# Tuning an antibody Fv against undecaprenyl-diphosphate synthase

The starting design is an antibody Fv modelled against a largely helical surface of ditrans,polycis-undecaprenyl-diphosphate synthase from Pseudomonadota. All structures and binding outcomes here are computed rather than measured.

Target: MDGNGRWAKRQGKIRAFGHKAGAKSVRRAVSFAANNGIEALTLYAFSSENWNRPAQEVSALMELFVWALDSEVKSLHRHNVRLRIIGDTTRFNARLQERIRKAEALTANNTGLTLNIAANYGGRWDITQGVRLLAKQVQDGTLLPEQITEDMLSQQVCMHELAPVDLVIRTGGEHRISNFLIWQIAYAELYFTDVLLARFC

Starting design: VH: EVQLQQPGPVLVKPGPSVKISCKASGFTLTDYNMHWVKQSHGKSLEWIGLVNDDGDSIYYNQQFKGKATLTVDTSSSTAYMDLNSLTSEDSAVYYCTRNLDLKSYLDVWGTGTTVTVSS VL: QIVLTQSPALMAASPGEKVTITCSVSSSSIDDYLHWYQQKSETSPKPWIYGTSNLASGVPVRFSGSGSGTSYSLTISSMEAEDAATYYCQQVGPPTYTFGGGTKLEIK

Modelled complex:
Amino acid sequence: MDGNGRWAKRQGKIRAFGHKAGAKSVRRAVSFAANNGIEALTLYAFSSENWNRPAQEVSALMELFVWALDSEVKSLHRHNVRLRIIGDTTRFNARLQERIRKAEALTANNTGLTLNIAANYGGRWDITQGVRLLAKQVQDGTLLPEQITEDMLSQQVCMHELAPVDLVIRTGGEHRISNFLIWQIAYAELYFTDVLLARFC
Amino acid sequence: EVQLQQPGPVLVKPGPSVKISCKASGFTLTDYNMHWVKQSHGKSLEWIGLVNDDGDSIYYNQQFKGKATLTVDTSSSTAYMDLNSLTSEDSAVYYCTRNLDLKSYLDVWGTGTTVTVSS
Amino acid sequence: QIVLTQSPALMAASPGEKVTITCSVSSSSIDDYLHWYQQKSETSPKPWIYGTSNLASGVPVRFSGSGSGTSYSLTISSMEAEDAATYYCQQVGPPTYTFGGGTKLEIK
Repeated sequence: MDGNGRWAKRQGKIRAFGHKAGAKSVRRAVSFAANNGIEALTLYAFSSENWNRPAQEVSALMELFVWALDSEVKSLHRHNVRLRIIGDTTRFNARLQERIRKAEALTANNTGLTLNIAANYGGRWDITQGVRLLAKQVQDGTLLPEQITEDMLSQQVCMHELAPVDLVIRTGGEHRISNFLIWQIAYAELYFTDVLLARFC
Repeated sequence: EVQLQQPGPVLVKPGPSVKISCKASGFTLTDYNMHWVKQSHGKSLEWIGLVNDDGDSIYYNQQFKGKATLTVDTSSSTAYMDLNSLTSEDSAVYYCTRNLDLKSYLDVWGTGTTVTVSS
Repeated sequence: QIVLTQSPALMAASPGEKVTITCSVSSSSIDDYLHWYQQKSETSPKPWIYGTSNLASGVPVRFSGSGSGTSYSLTISSMEAEDAATYYCQQVGPPTYTFGGGTKLEIK
């Protein structure tokens, strides 16, 4: 059994590029994961580096994200997919935050594939916000610094309620994590391929 | 059974506005996205915009921002398009049409309303 | 915003002739879904082919659609008089919906 068979029998992650060639492959990856017993799939959609663009371009990207949510959420819901947005969404405009909230609420009770969309997500940010949550508990007196464990931080990072990440796939010839999931992939298998995501279809 | 009914021809003068209705029957309006399309005589179809099925998102073709205003009245199962500041270039047939998902085809088309703007 | 270019703009075909109408998209869309509509004089457009290759209800099997990426076509295997109409392709270049310029197909 090759790597594809192992992937189908595990909870896994697929890193997707938000480019033209990626959209068709993203739907095929979601359909494959849903049909093959994958518990969770995490896709990378909107990097924190996009904030360095001119304000007009950032606004256009947010409107495109709203459109993508509006176009996909009903289909995901009909297929019993639970949609989650991970990342620092507090920097998004009010319209996008509201559409995210509605999409998560609509799909919250679905029992099929959990689809995580990483939007304005960074792995270093994720660890930092987890540390802040524990620091708040220390400040409130419910936790001593000496009581902090790796498991406690694991319970604070994004997707902590899901099974551990089994598989990371990076396509397009990249051999780097690029500040994506960091804490969650400590024990994951890593596959780097020159094959574009579209051929994986 | 599924229908989008529009008014018959409308003759208007340049300058004021006109509001065109699109009455849905045979389906629940809030299950669909409602689109508007312009067709000038002898010309192709131009997409004007849409109101999303939950009514919260309205998308416009850039060429029609400020010209057209799209609304939906769920209590009467009617979509509306308001065209303002009428000129002779607004003379066309205007269709409403629907799709279930934003990427799906436009499956039901209205009967069309011919708007004639005469000086 | 994407541009859809249909070719030819006007054509005629004899009964029984194979007809091919093309639609070119200025850049690859996120989705490969392209739709076709038939419009006869003074009537509303009718859905004809959806999702590139699926026939709408009531469309004769002599019609077919194909394509991917930036190149799509509508084919009639054997022209009939009732097939004379204008055909429009349509695709989404998010958030904008775009129609092709149309191909007027006449019977000889």

Numbering runs sequentially along each chain. Binder residues are marked heavy or light; all others are the target's.

Heavy Tyr59, heavy Leu102 and light CDR-L3 gather around the target's Trp67. Heavy-chain aspartates pair with Lys74, Arg78, Arg99 and Lys102, while light Asp32 pairs with Lys24. Each candidate is compared with the parent sequence, the best design so far, which stays unless a replacement is stated.

## Heavy D54F + heavy L102T

Problem: Heavy Asp54 (CDR-H2) forms a salt bridge with Arg99, and heavy Leu102 (CDR-H3) rests against Trp67, Asp70 and Ser71. How does D54F + L102T affect the predicted favourability of binding?

Solution: It goes down, and no reliable pose emerges. Losing either the charge pair or leucine's nonpolar surface could be responsible.

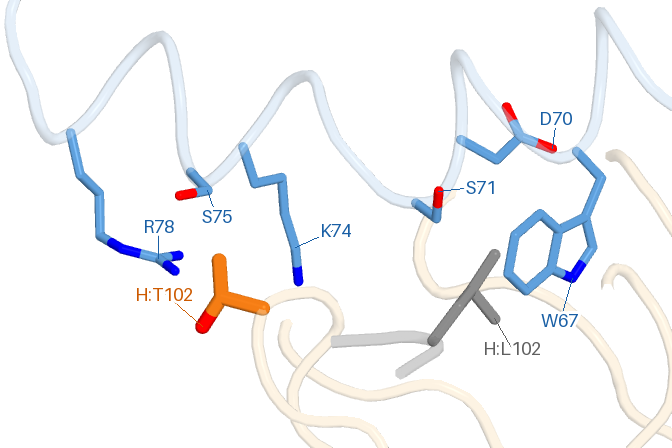
Heavy L102T overlaid on the parent's pose near Trp67, Asp70 and Ser71, with the old side chain gray, the new one orange and target residues blue. The close-ups each come from a single predicted structure, whose polar contacts are dashed; only those that persist from model to model count as bonds in the text.

## Heavy D56Y + light I30W

Problem: Heavy Asp56 (CDR-H2) pairs with Arg99 and Lys102, while light Ile30 (CDR-L1) grazes Ala23 and Lys24. Could D56Y + I30W boost binding?

Solution: Yes, a gain is predicted, and this becomes the parent sequence. The tyrosine lies against Glu98 and Arg99, and the tryptophan against Ala23. Heavy Ile58 and Tyr59 add hydrogen bonds to Arg95 and Val66, respectively. The rings may bury more surface, though neither is tested alone here.

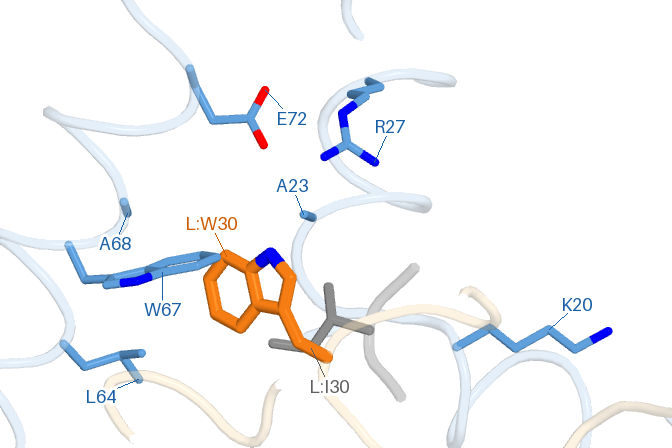
Light I30W near Ala23, Leu64 and Trp67.

## Heavy S57V + light P94T

Problem: Heavy Ser57 (CDR-H2) hydrogen-bonds to Asp70, and light Pro94 (CDR-L3) leans on Trp67. Does S57V + P94T hold the target more tightly?

Solution: Seemingly not; its predicted grip loosens greatly, leaving no dependable pose. A hydroxyl and a rigid ring disappear together, so their effects cannot be separated.

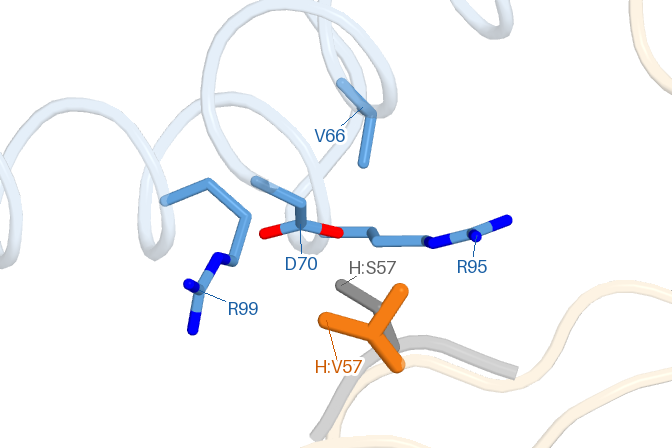
Heavy S57V overlaid on the parent's pose near Asp70 and Arg99.

## Light D31N

Problem: Light Asp31 (CDR-L1) only brushes Arg27. Would you keep or drop D31N, which neutralizes it?

Solution: Drop it; predicted binding suffers and the pose is uncertain. So faint a contact explains little, though this parent may depend on the charge's longer-range attraction.

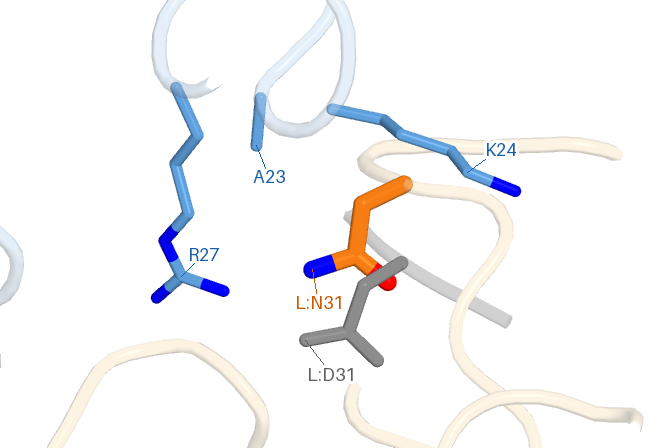
Light D31N near Ala23, Lys24 and Arg27.

## Light P94V

Problem: Light Pro94 sits against Trp67. Assess whether P94V is likely to gain or lose affinity.

Solution: It is predicted to lose affinity, with no trustworthy pose. Valine is also nonpolar, so proline's ring shape or its restraint on the loop probably matters.

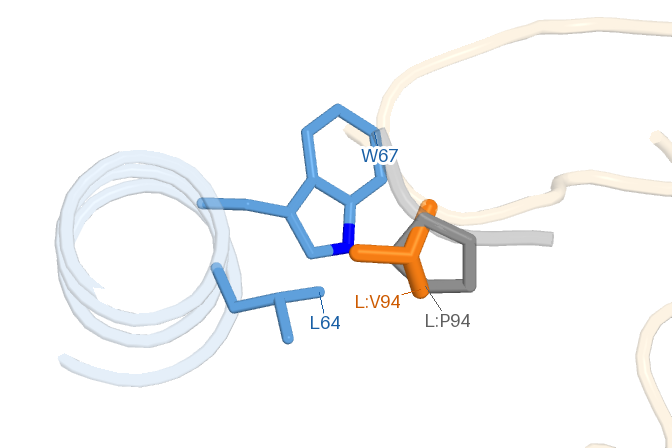
Light P94V near Leu64 and Trp67.

## Heavy K103T + light G93Y

Problem: Heavy Lys103 (CDR-H3) touches Trp67 and pairs with Glu72, but crowds the like-charged Arg27. Light Gly93 (CDR-L3) has no steady contact. Does K103T + G93Y bind less or more avidly than the parent?

Solution: About equally, by prediction. The threonine still meets Trp67, and the tyrosine finds no lasting partner. Relief from repulsion may offset the lost salt bridge.

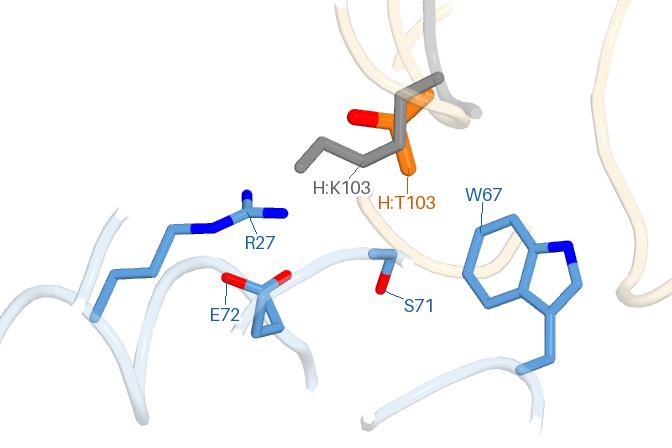
Heavy K103T near Arg27, Trp67 and Glu72.

## Heavy Y56R + heavy Y59F

Problem: Heavy Tyr56 lies against Glu98 and Arg99. Heavy Tyr59 (CDR-H2) touches Trp67 and hydrogen-bonds to Asp70 and the backbone of Val66 and Trp67. How does Y56R + Y59F affect the computed favourability of binding?

Solution: It falls sharply, and no credible pose remains. Arginine brings positive charge toward Arg99, and phenylalanine lacks tyrosine's hydrogen-bonding hydroxyl; either could hurt.

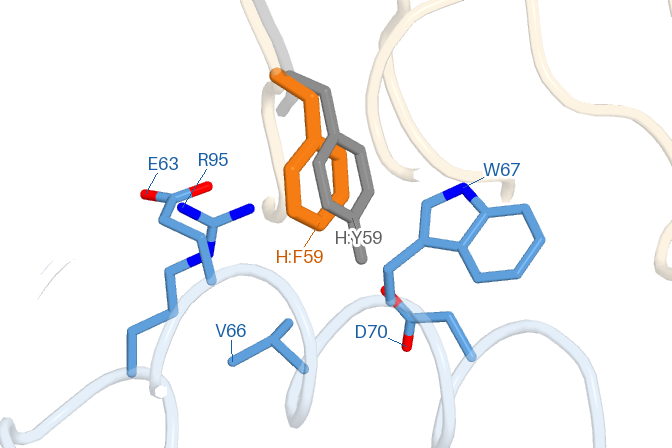
Heavy Y59F overlaid on the parent's pose near Val66, Trp67 and Asp70.

## Heavy K103T + light T52D

Problem: Heavy Lys103 still sits by Arg27, Trp67 and Glu72, while light Thr52 (CDR-L2) has no stable contact. Could K103T + T52D boost binding?

Solution: Yes, predicted binding improves, and both mutations are carried forward. Heavy Thr103 hydrogen-bonds to Arg27, and light Asp52 forms a salt bridge with Lys24. Light Trp30 and Tyr33 gain contacts with Ala23 and Lys24, while CDR-H2 loses its Asp54 salt bridge and reshuffles hydrogen bonds. Together, the mutations plausibly suit this positive patch better.

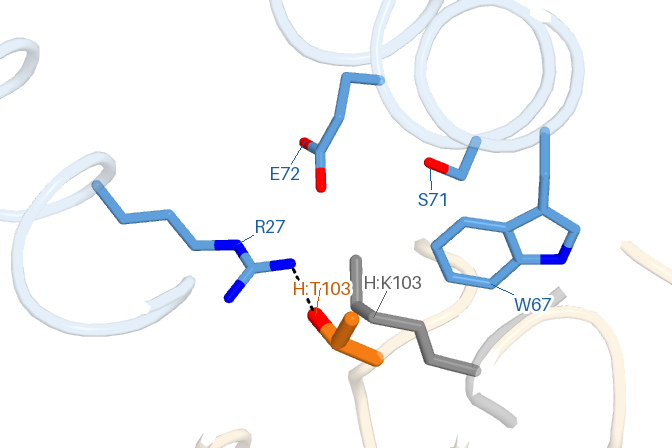
Heavy K103T beside Arg27, Trp67, Ser71 and Glu72.

## Heavy Y56D + light D52T

Problem: Heavy Tyr56 now rests on Arg99 and Lys102, and light Asp52 pairs with Lys24. Does the double reversion Y56D + D52T hold on more tightly?

Solution: Seemingly not; its modelled grip loosens. Heavy Asp56 pairs with Lys102 and bonds to Arg99 through the backbone, and light Asp31 pairs with Arg27, but light Thr52 lets go of Lys24. The gains apparently cannot repay losing the ring, the Lys24 bridge, or both.

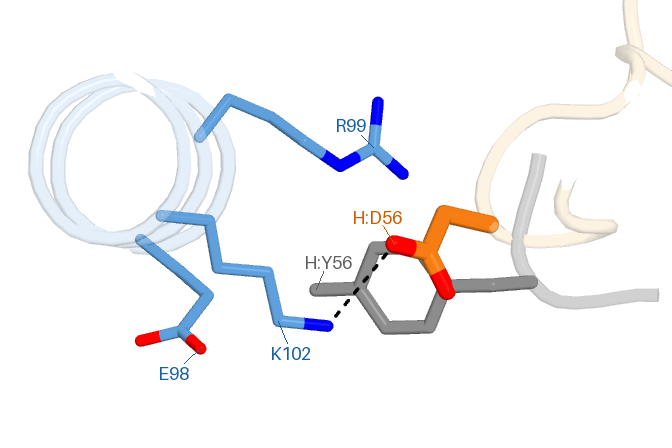
Heavy Y56D near Glu98, Arg99 and Lys102.

## Heavy L100A

Problem: Heavy Leu100 (CDR-H3) presses against Arg78. Would you keep or drop L100A?

Solution: Keep it; predicted binding improves, making this the parent sequence. Alanine has no steady target contact, and heavy Ser57 loses a hydrogen bond to Arg99, so the contacts do not explain the gain.

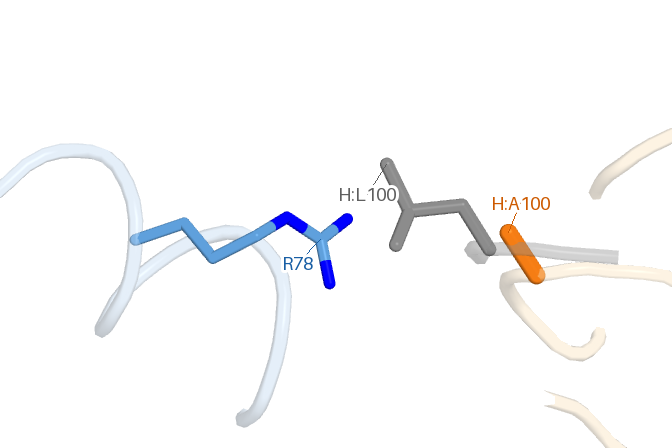
Heavy L100A near Arg78.

## Light W30I

Problem: Light Trp30 touches Gly22, Ala23, Val26, Leu64 and Ala68, and shares a backbone hydrogen bond with Ala23. Assess whether W30I is likely to gain or lose affinity.

Solution: Likely neither; predicted affinity holds. Isoleucine keeps the backbone bond, while heavy Asn33, heavy Asn52 and light Asp31 gain contacts with Asp70, Lys74 and Lys24, respectively. The large ring appears dispensable in this parent.

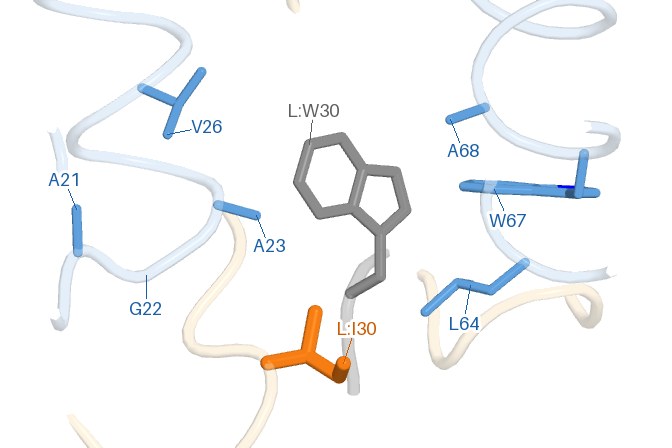
Light W30I near Ala23, Val26, Leu64 and Ala68.

## Heavy Y56N + heavy Y59F

Problem: Heavy Tyr56 leans on Lys102, while heavy Tyr59 touches Trp67 and hydrogen-bonds to Asp70. Does Y56N + Y59F bind less or more avidly than the parent?

Solution: Far less avidly, by prediction, and the pose shifts. Asparagine has no lasting contact, and phenylalanine keeps Trp67 but loses the Asp70 bond. Both candidates carrying Y59F fare badly, which hints that the hydroxyl matters, but both also remove heavy Tyr56.

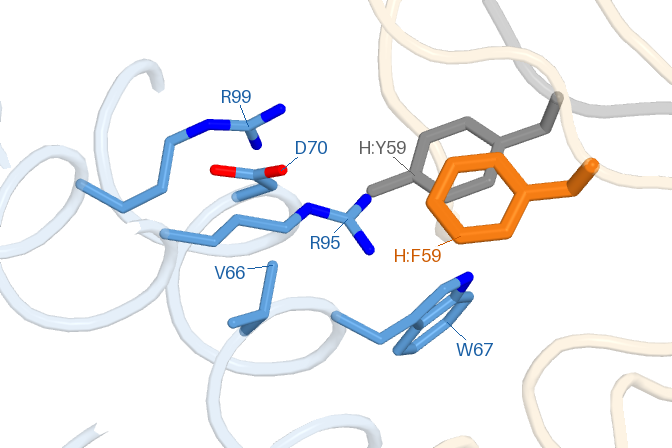
Heavy Y59F near Trp67 and Asp70.

## Light D31N

Problem: In the current parent, light Asp31 just grazes Trp67. How does D31N affect the predicted favourability of binding here?

Solution: It goes up, and the mutation joins the parent sequence. Light Asn31 forms backbone-to-backbone hydrogen bonds with Ala23 and Lys24, and heavy Asn52 meets Lys74. The same mutation was unfavourable earlier; the intervening changes may have reseated the loop so that its charge is no longer needed.

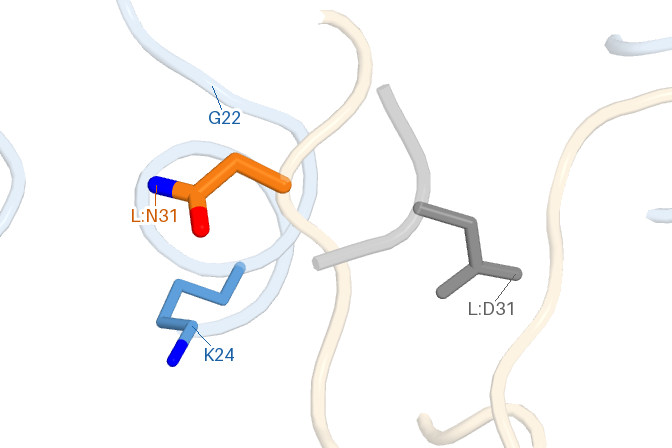
Light D31N near Gly22 and Lys24, with the old binder overlaid on the new pose.

## Heavy S57T

Problem: Heavy Ser57 now nestles against Asp70. Could S57T boost binding?

Solution: No, binding is expected to stay level. Threonine keeps that contact, so an extra methyl group seems to fit without helping.

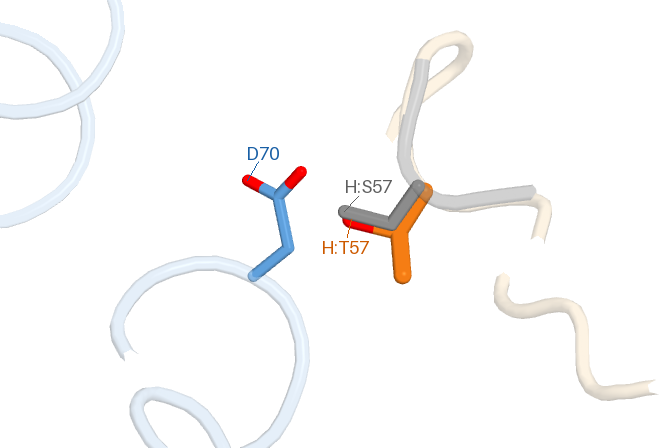
Heavy S57T beside Asp70.

## Heavy S57N

Problem: With heavy Ser57 against Asp70 in the parent, does S57N hold on more tightly?

Solution: Seemingly not; its predicted grip loosens greatly. Asparagine only skims Asp70 and Arg99, and light Asp32 loses its packing against Arg27. The longer amide side chain may fit poorly and unsettle the wider interface.

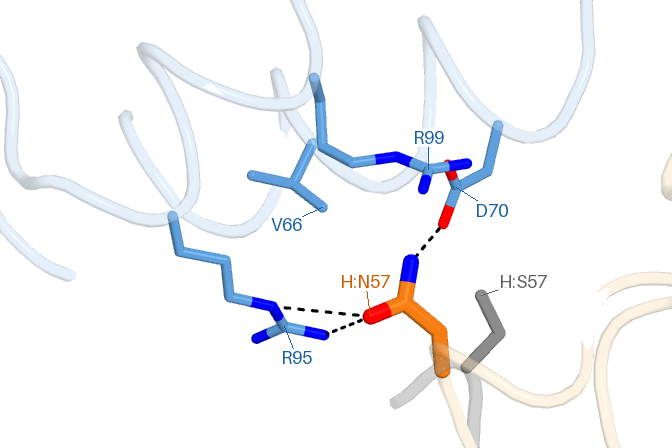
Heavy S57N near Asp70 and Arg99, with the old binder overlaid on the new pose.

## Heavy S57V

Problem: Heavy Ser57 touches Asp70 and carries a hydroxyl, which valine lacks. Would you keep or drop S57V?

Solution: Either way; predicted binding hardly shifts, so the parent stays. Valine still meets Asp70, while heavy Asn33 and Tyr56 gain hydrogen bonds to Asp70 and Arg99, respectively. Compactness seems more important than the hydroxyl. This casts suspicion on light P94T in the earlier pairing, although that parent differed.

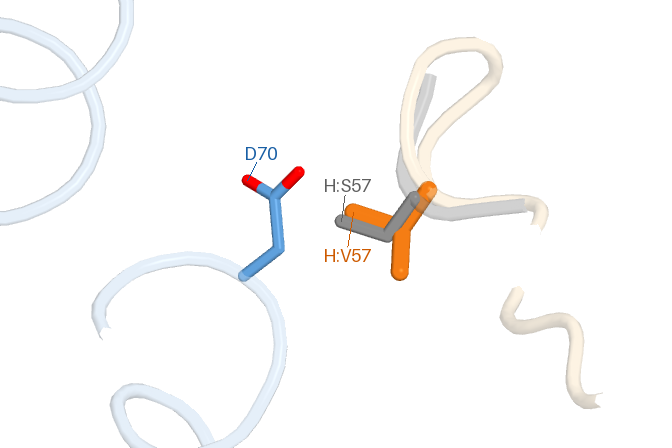
Heavy S57V beside Asp70.

## Heavy A100M

Problem: Heavy Ala100 lightly brushes Ser75 and Arg78. Assess whether A100M is likely to gain or lose affinity.

Solution: Likely neither; computed affinity holds. Methionine only grazes Arg78, and heavy Asp54 comes near the like-charged Asp70. Since a long side chain is tolerated, size alone probably does not explain alanine's advantage over leucine.

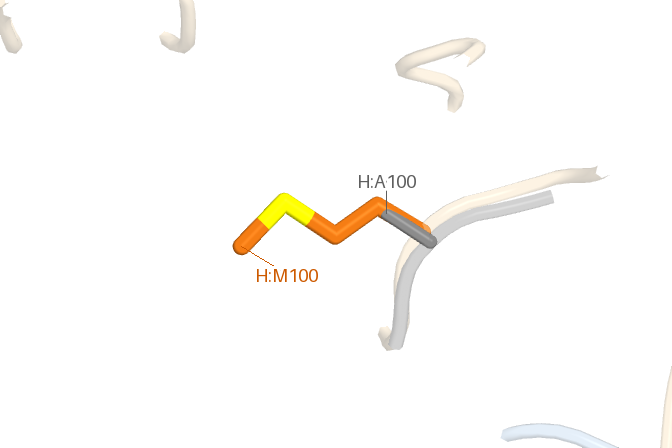
Heavy A100M, with no target residue close enough to be drawn.

## What the predictions favour

The best design combines heavy D56Y + L100A + K103T with light I30W + D31N + T52D. It is predicted to bind far better than the start, with a confidently modelled interface.

Final design: VH: EVQLQQPGPVLVKPGPSVKISCKASGFTLTDYNMHWVKQSHGKSLEWIGLVNDDGYSIYYNQQFKGKATLTVDTSSSTAYMDLNSLTSEDSAVYYCTRNADLTSYLDVWGTGTTVTVSS VL: QIVLTQSPALMAASPGEKVTITCSVSSSSWNDYLHWYQQKSETSPKPWIYGDSNLASGVPVRFSGSGSGTSYSLTISSMEAEDAATYYCQQVGPPTYTFGGGTKLEIK

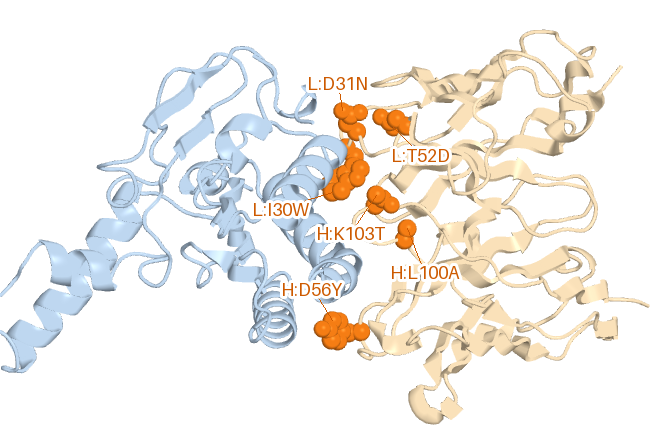
The final complex, with the target pale blue, the binder pale orange and side chains that differ from the start as orange spheres.

The predictions favour ring-shaped and nonpolar side chains around the target's Trp67, supplied by heavy Tyr59 and light Val92, Pro94 and Pro95. Heavy Tyr59 also hydrogen-bonds to Asp70, and heavy Tyr56 lies along Arg99 and Lys102. Between them, heavy position 57 suits compact serine, threonine or valine.

Around this core, aspartates meet the target's positive charges: heavy Asp53 with Lys74, heavy Asp101 with Arg78, light Asp32 with Arg27 and light Asp52 with Lys24. Neutral heavy Thr103 is favoured alongside light Asp52. Light positions 30 and 31 hold Ala23 and Lys24 through the backbone, with tryptophan or isoleucine at 30 and, in the later setting only, asparagine at 31.

The predictions argue against asparagine at heavy 57, leucine rather than alanine or methionine at heavy 100, replacing light Pro94, changing heavy Asp54 and Leu102 together, and giving up both CDR-H2 tyrosines at once.